# Side-chain swaps in a nanobody against a DUF6916 protein

The target was a DUF6916 domain-containing protein from Oceanospirillaceae.

Target sequence: MSALLGSKVAVFDSAENSVQLSVVSVEKSPIDGDDWEGFAVLFNGDESFRIPQGSYRAVHDSFGQEEIFITAHGPTEYQTVISRKR

Starting nanobody, numbered sequentially along the chain: QVQLQESGGGLVQPGGSLRLSCAASGFTFSSYYMSWVRQAPGEGREWVSDITAGDGRTFYADSVKGRFTIARDNVKNTLYLLMDSLKSDDTAVYYCARLREGTIVNPTTGPDHWGQGTQVTVSS

A model of the two together, with the target as the first chain:
């Protein structure tokens, strides 16, 4: 997960529109624990697009391809929480 | 049929206040991310403010932050823009706009439905 910080993640919707998001922080999420590995990833976009809340396909070298749920935290700021069972 | 109808515009002096309303019908209003976008004469559209579905987070363009407040009433299916400390630069037609969840969009060209707009004129 540390390879994400400072890199770009490609995000696609179901119509295959895509944007690049810059990863600005990666922190352990509240669900992280003995049974679950969890990270909150914060992103910056730009003024040319909006990503309304929903599920999107994320692509990055460190994890390949994952479905993520994105929430908007500002007009150019977004978050996802990634969790995996240990 | 999706409909968005703005009202509440008018002529106001600098420093004045207005409240815009947008009546929504034909869809489940509470499920949609909503925006205000404005267009001054001879200019392109300018994004003003957003409010999310669900938790109701609000976002503002720097040009209006601290002066404008977006709000929604999911019982009355109405979106609001409360405008204080109005300036001549705020003169524009104000549009209510709807964004589809799960779709990456441009904020001024990508909304899937728009109202007819309401004119706000700030003049001394």
């Amino acid at each position: 997960m540390s390879a994400l910080l400072g890199s770009k993640v490609a995000v696609f919707d179901s119509a295959e529109n895509s944007v690049q998001l810059s990863v600005v922080s990666v922190e352990k999420s509240p669900i992280d624990g003995d049974d679950w590995e969890g990270f909150a990833v914060l992103f910056n976009g730009d003024e040319s697009f909006r990503i309304p809340q929903g599920s999107y396909r994320a692509v990055h070298d460190s994890f390949g391809q994952e479905e993520i749920f994105i929430t908007a935290h500002g007009p150019t700021e977004y978050q996802t929480v990634i969790s995996r069972k240990r | 049929q999706v409909q968005l109808q703005e009202s509440g515009g008018g002529l106001v002096q600098p420093g004045g206040s207005l409240r815009l309303s947008c009546a929504a019908s034909g869809f489940t209003f509470s499920s949609y991310y909503m925006s205000w976008v404005r267009q001054a004469p001879g200019e392109g559209r300018e994004w003003v403010s957003d409010i999310t579905a669900g938790d109701g987070r609000t976002f503002y363009a720097d040009s209006v932050k601290g002066r404008f407040t977006i709000a929604r009433d999911n019982v009355k299916n109405t979106l609001y823009l409360l405008m204080d400390s109005l300036k001549s630069d705020d003169t524009a037609v104000y549009y209510c706009a709807r964004l589809r969840e799960g779709t990456i969009v441009n904020p001024t060209t990508g909304p899937d439905h728009w109202g007819q707009g309401t004119q706000v004129t700030v003049s001394s």

All structures and binding outcomes below were computed, and none rests on an experimental measurement.

## G102V and I104Q

Predicted affinity fell sharply with the CDR3 swaps G102V and I104Q. In the starting design, which remained the reference, the G102 backbone hydrogen-bonded to target Y56, and I104 lay against a patch including target V11, V19, F49 and Y56. The new design could not be placed reliably. Glutamine may have been too polar for that patch, or valine too bulky for the glycine position, but the effects were not separable.

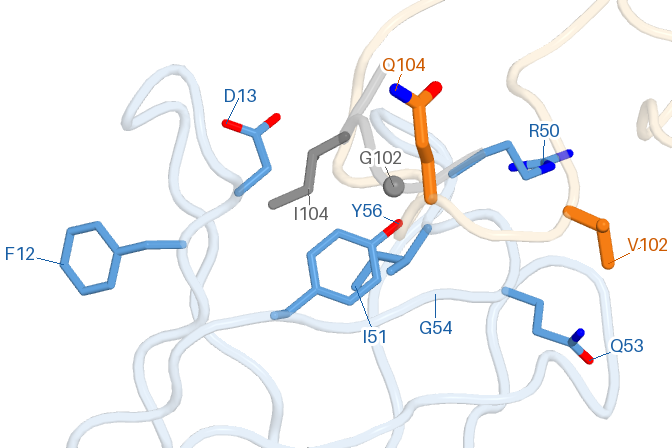
G102V and I104Q are overlaid on the earlier pose, with old side chains in gray, new ones in orange and target residues, including D13, I51 and Y56, in blue. Each close-up shows one of several predicted models, with close polar atoms joined by dashes; the discussion ignores those that don't recur across predictions.

## L99A and P111F

Combining L99A and P111F in CDR3 increased predicted affinity, and this design became the reference. Alanine gave up the leucine's contact with target P52, while residue 111 made no lasting target contact before or after. Elsewhere, binder W47 gained contacts with target S48 and F49, and binder R57 hydrogen-bonded to the backbone of target A72, although binder I104 and P107 lost some contacts. The benefit may have come indirectly through loop shape, and neither swap could be credited alone.

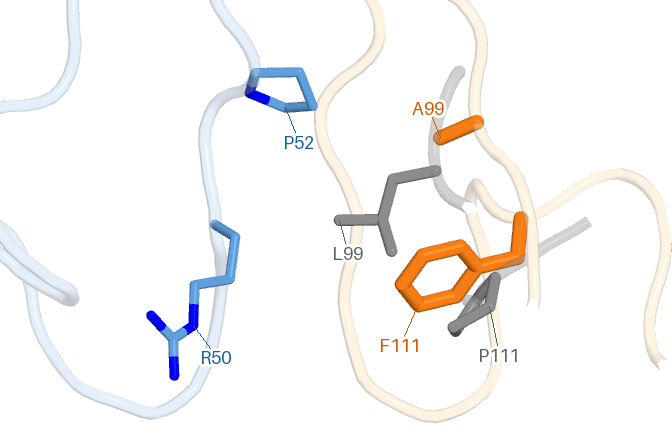
L99A and P111F are shown with target R50 and P52.

## D50E and V105I

The design carrying D50E in CDR2 and V105I in CDR3 was predicted to bind far more weakly. In the reference, binder D50 formed a salt bridge with target R50, while V105 hydrogen-bonded to that arginine backbone to backbone and touched target P52. No dependable binding mode remained. Each swap preserved chemical character but added a carbon, suggesting a tight fit at one or both positions.

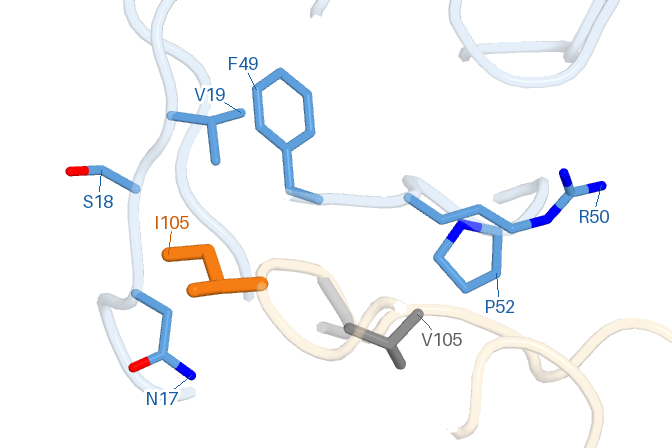
V105I is shown with target residues including F49, R50 and P52.

## F59L and G102R

With F59L in CDR2 and G102R in CDR3, computed binding went down steeply. F59 had covered the target stretch from A72 to P75, and the G102 backbone had hydrogen-bonded to target Q53 and Y56. The new complex was too uncertain to interpret. Losing a broad aromatic face and crowding the loop with arginine were both plausible causes.

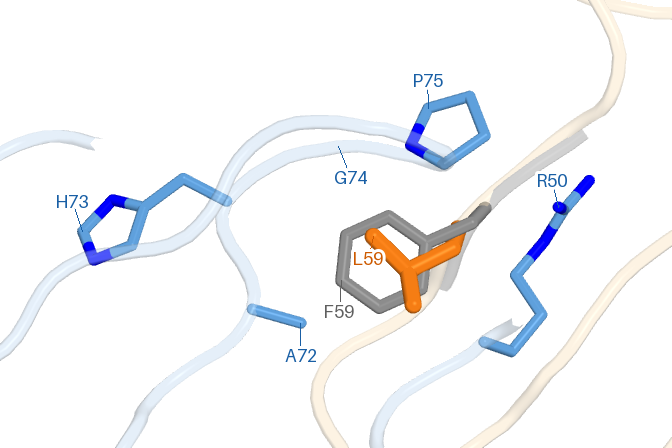
F59L appears beside target R50 and A72 through P75.

## D50S

D50S alone caused a large decrease in predicted affinity. Short, neutral serine could not reproduce the aspartate's salt bridge to target R50, and the nanobody no longer had a well-defined placement. This pointed to the charge pair as an anchor of the interface.

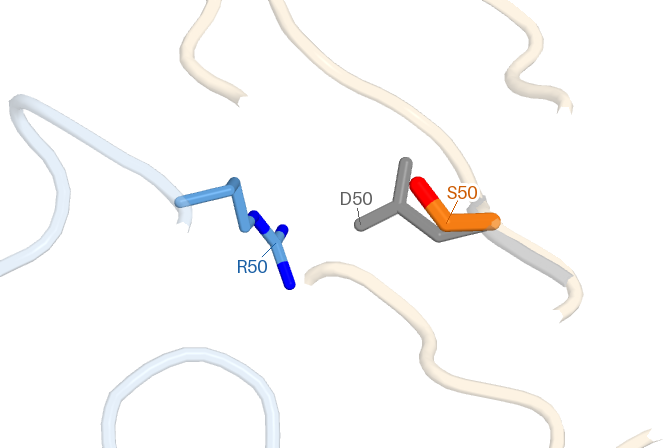
D50S is overlaid on the earlier pose beside target R50.

## N106L

Predicted affinity fell markedly after the CDR3 swap N106L. The asparagine had only grazed target S48 and F49, yet the leucine design yielded no reliable complex. Such slight contacts did not explain so large a loss.

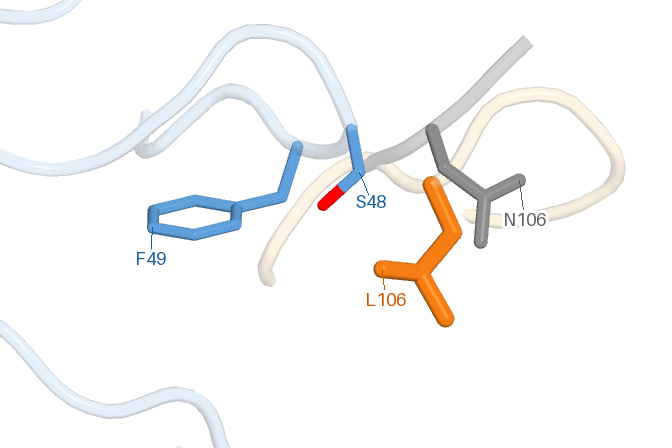
N106L is shown with target S48 and F49.

## N106T

At the same position, N106T made computed binding go up and was carried into the reference. Threonine only brushed target S48, and binder W47 lost its contacts with target S48 and F49, so no added contact accounted for the gain. A small, branched, polar side chain may have supported the CDR3 conformation better than asparagine or leucine.

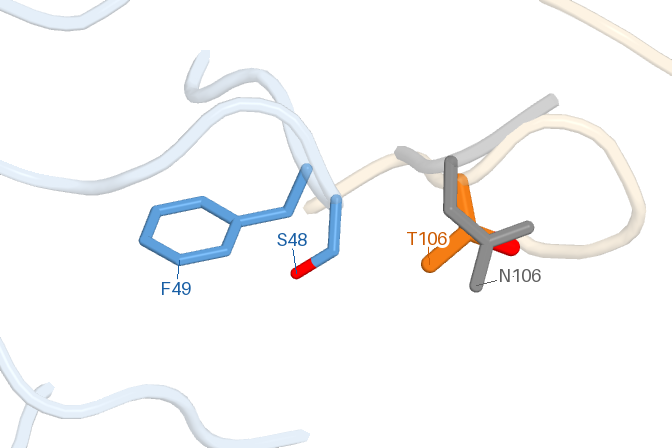
N106T is shown with target S48 and F49.

## A99I

The A99I design was predicted to bind much more weakly. Alanine had made no persistent target contact, and with isoleucine no trustworthy pose emerged. Size alone was an incomplete explanation, since the starting design had accommodated leucine here. Isoleucine branches closer to the backbone, which may have suited this version of the loop poorly.

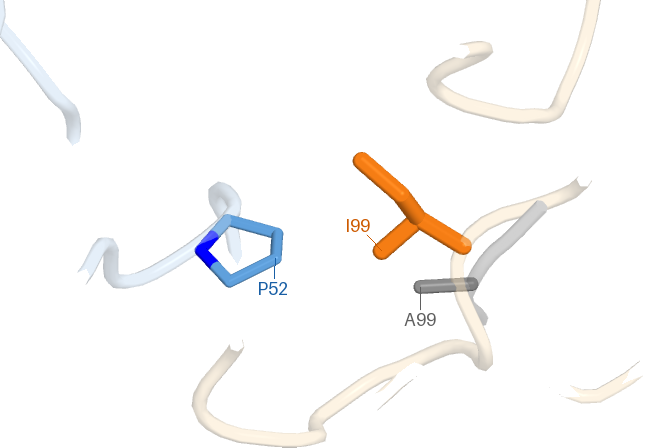
A99I appears with target P52.

## T52D

Predicted affinity rose with T52D in CDR2, giving a new reference. Threonine had not engaged the target consistently, whereas aspartate hydrogen-bonded to the backbone of target Q53. CDR3 contacts changed too: G102 exchanged its backbone bond to target Q53 for bonds to S14, I104 gained target F49 while losing S18, and T103 lost its bond to target Y56. A carboxylate is a good acceptor for a backbone amide, so the new bond probably contributed.

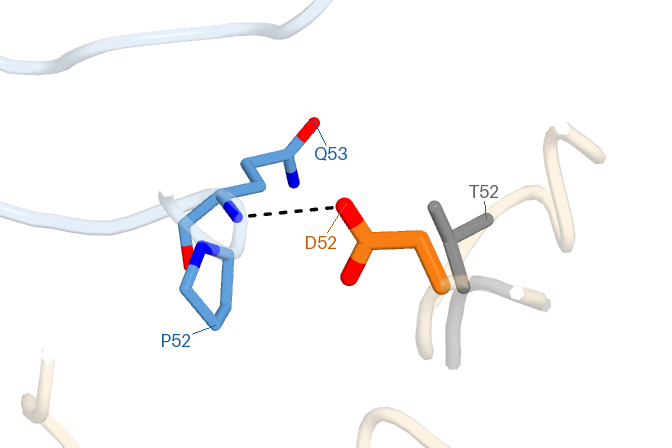
T52D is shown beside target P52 and Q53.

## F59Y and P107D

Together, F59Y and P107D left predicted affinity essentially unchanged, and the reference was kept. In CDR3, D107 replaced the proline's faint contact with target S48 by a salt bridge to target R50. Y59 rested on target R50 and P75, where phenylalanine had covered A72, G74 and P75, and binder R57 lost its bond to A72. Gains around the arginine may have offset these losses.

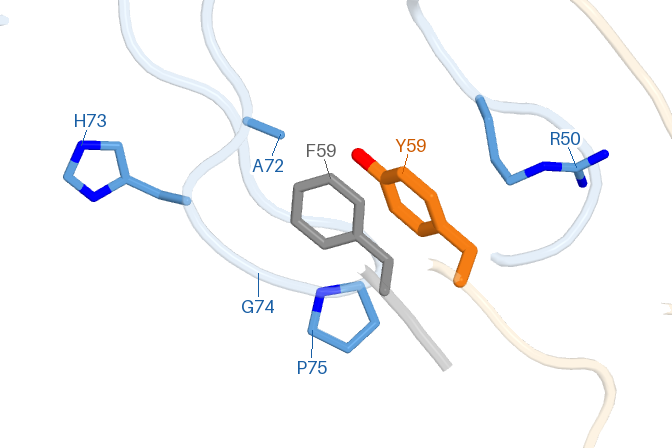
F59Y is shown with target R50 and A72 through P75.

## V105Y

Computed binding went down sharply with V105Y. Tyrosine kept the valine's backbone bond and contact with target R50 and also reached target P52, but the bond from binder D52 to target Q53 disappeared. The large ring may have disturbed that neighboring interaction, at a cost its extra contact did not repay.

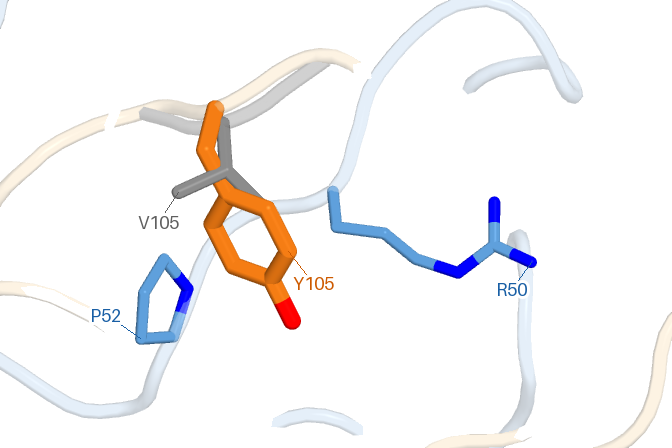
V105Y appears beside target R50 and P52.

## T106N

Restoring asparagine through T106N greatly decreased predicted affinity. Both residues made only glancing contact with target S48 and F49, and binder R57 even gained a contact with target A72. The contacts did not explain the drop, but it agreed with the earlier preference for threonine.

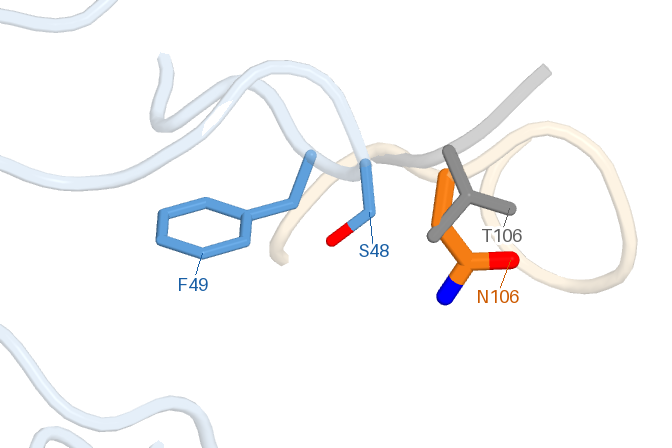
T106N is shown with target S48 and F49.

## Y33L and T106Y

Pairing Y33L in CDR1 with T106Y made predicted affinity fall steeply. L33 lost the tyrosine's contact with target P52 and merely skimmed target R50. Y106 lay against target N17, V19 and F49 and hydrogen-bonded to the S18 backbone. The nanobody shifted, losing the bonds from its D52 and R57 to the target backbone and the contact between its W47 and target R50. The new CDR3 contacts apparently did not compensate.

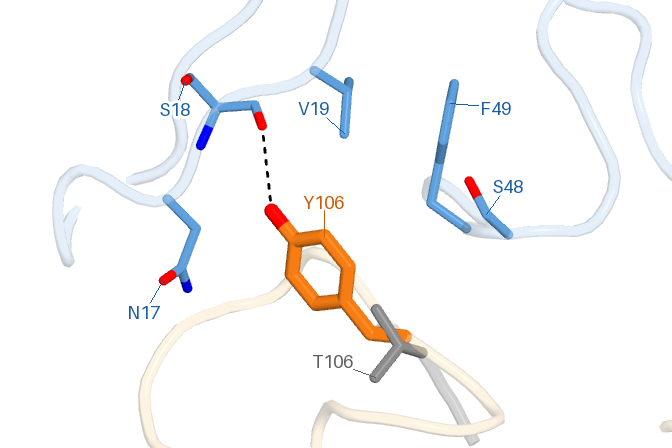
T106Y is shown with target N17, S18, V19, S48 and F49.

## Y33I

With Y33I alone, the nanobody was predicted to bind far more weakly. Isoleucine still touched target P52, but binder D52 lost its bond to target Q53, and binder G102 lost its bonds to target S14. The tyrosine may have held the surrounding loops in position in a way that a smaller aliphatic group could not.

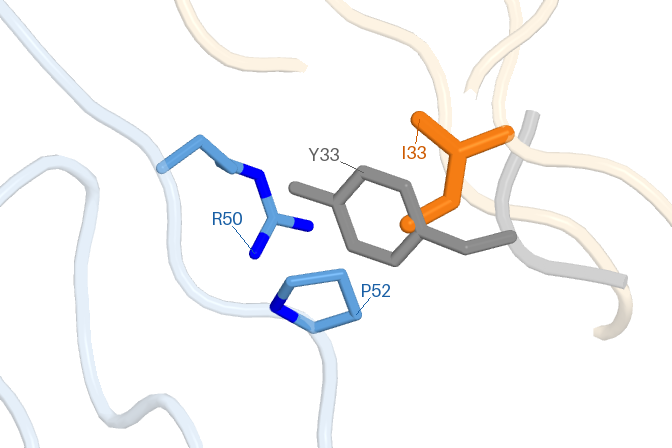
Y33I appears with target R50 and P52.

## I104T

I104T produced a large fall in predicted affinity. Isoleucine had nestled among target V11, D13, V19, F49, I51 and Y56, and the threonine design had no dependable placement. Threonine is similarly branched but smaller and more polar, so this mostly hydrophobic patch probably needed more nonpolar bulk. The earlier design containing I104Q fitted that reading.

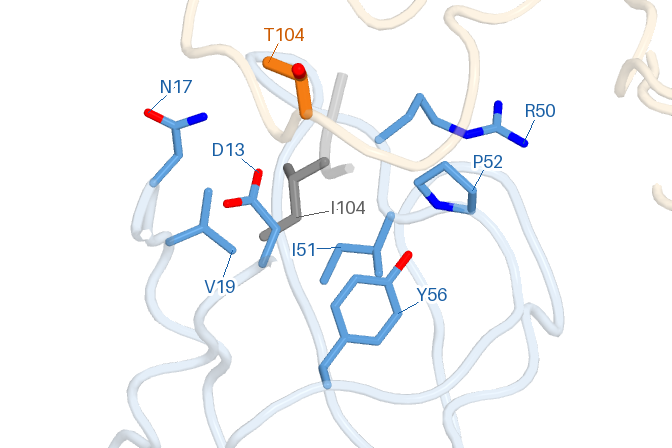
I104T is shown among target residues including D13, V19, I51 and Y56.

## D50Y and R57S

Computed binding went down with the CDR2 swaps D50Y and R57S. Tyrosine gave up the salt bridge but lay along target R50, hydrogen-bonding to it and to the backbone of target P75. Serine lost the bond that R57 had made to target A72. The substitute contacts may explain why the loss was milder than with D50S, although the reference differed and neither swap was isolated.

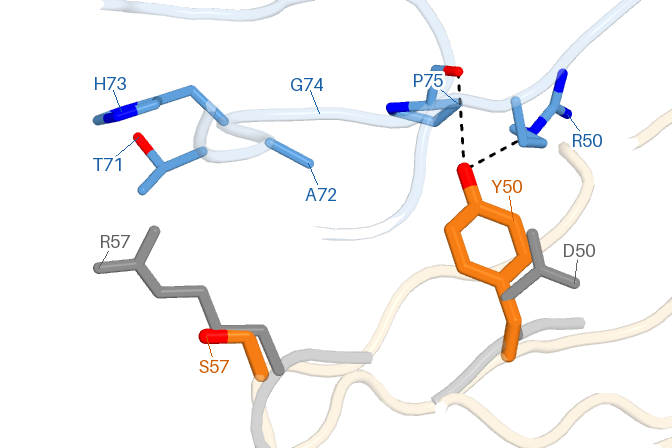
D50Y and R57S are shown with target R50 and T71 through P75.

## D52T and V105I

Predicted affinity decreased when D52T was combined with V105I. Threonine lost the aspartate's bond to target Q53, while I105 kept the valine's interactions with target R50 and added contact with P52. Given the earlier gain from T52D, the reversion was the likelier cause. Because I105 was accommodated here, D50E also became the stronger suspect in their earlier pairing.

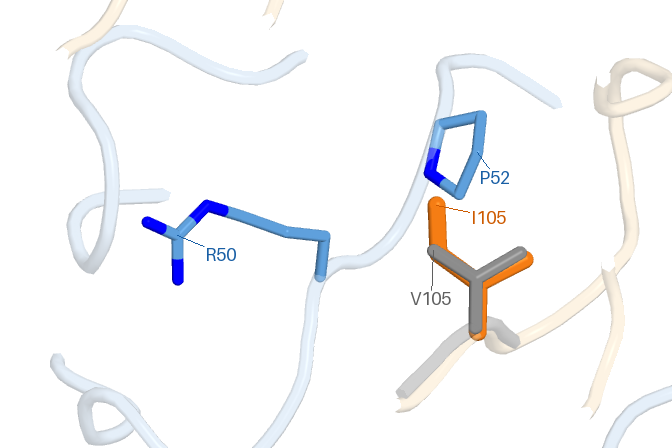
V105I appears beside target R50 and P52.

## F59I and T106V

The design with F59I and T106V was predicted to bind much more weakly. I59 touched target R50 and P75 but no longer covered A72 and G74. V106, like threonine, made only marginal contact with target S48 and F49. The loss could have reflected removal of the aromatic ring, the threonine hydroxyl or both.

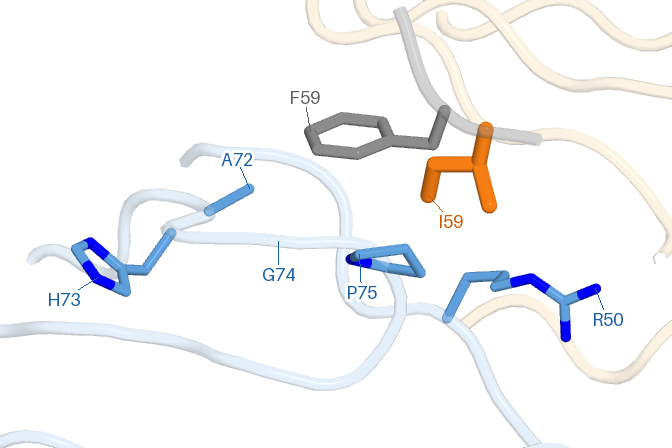
F59I is shown with target R50 and A72 through P75.

## The design with T52D, L99A, N106T and P111F

The best design carried T52D, L99A, N106T and P111F. It was predicted to bind far more tightly than the starting nanobody, with moderate confidence in the modelled interface.

Final sequence: QVQLQESGGGLVQPGGSLRLSCAASGFTFSSYYMSWVRQAPGEGREWVSDIDAGDGRTFYADSVKGRFTIARDNVKNTLYLLMDSLKSDDTAVYYCARAREGTIVTPTTGFDHWGQGTQVTVSS

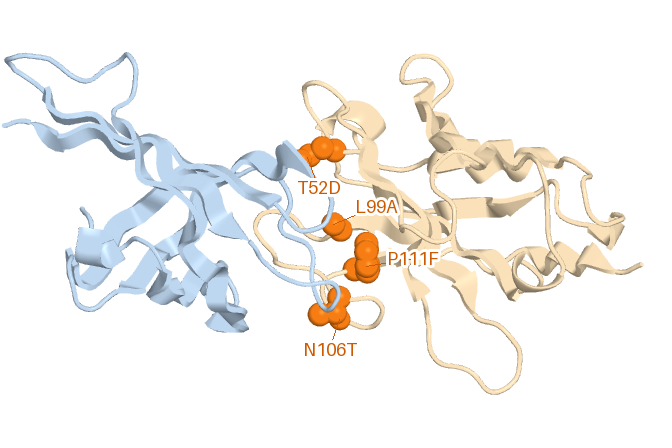
The whole complex is shown with the target in pale blue, the binder in pale orange and the side chains from T52D, L99A, N106T and P111F as orange spheres.

The predictions favored a hydrophobic anchor combined with a charge pair: binder I104 on the patch around target V11, V19, F49, I51 and Y56, and binder D50 opposite target R50. Framework W47 and a compact V105 flanked that arginine. Aromatic residues were preferred at binder positions 33 and 59, with Y33 on target P52 and F59 over A72, G74 and P75, although F59 was only ever changed alongside another residue.

Hydrogen bonds to the target backbone completed the interface, from binder D52 to Q53, R57 to A72, G102 to S14 and V105 to R50. Positions with little target contact also mattered: the predictions favored alanine over isoleucine at binder position 99, and threonine over asparagine or leucine at 106. The contribution of F111 was never isolated.

The predictions argued against polar residues at binder position 104, serine at 50, an aliphatic residue at 33 and a large ring at 105. They gave no support to replacing G102, or to gaining new contacts at the expense of the existing hydrogen bonds to the target backbone.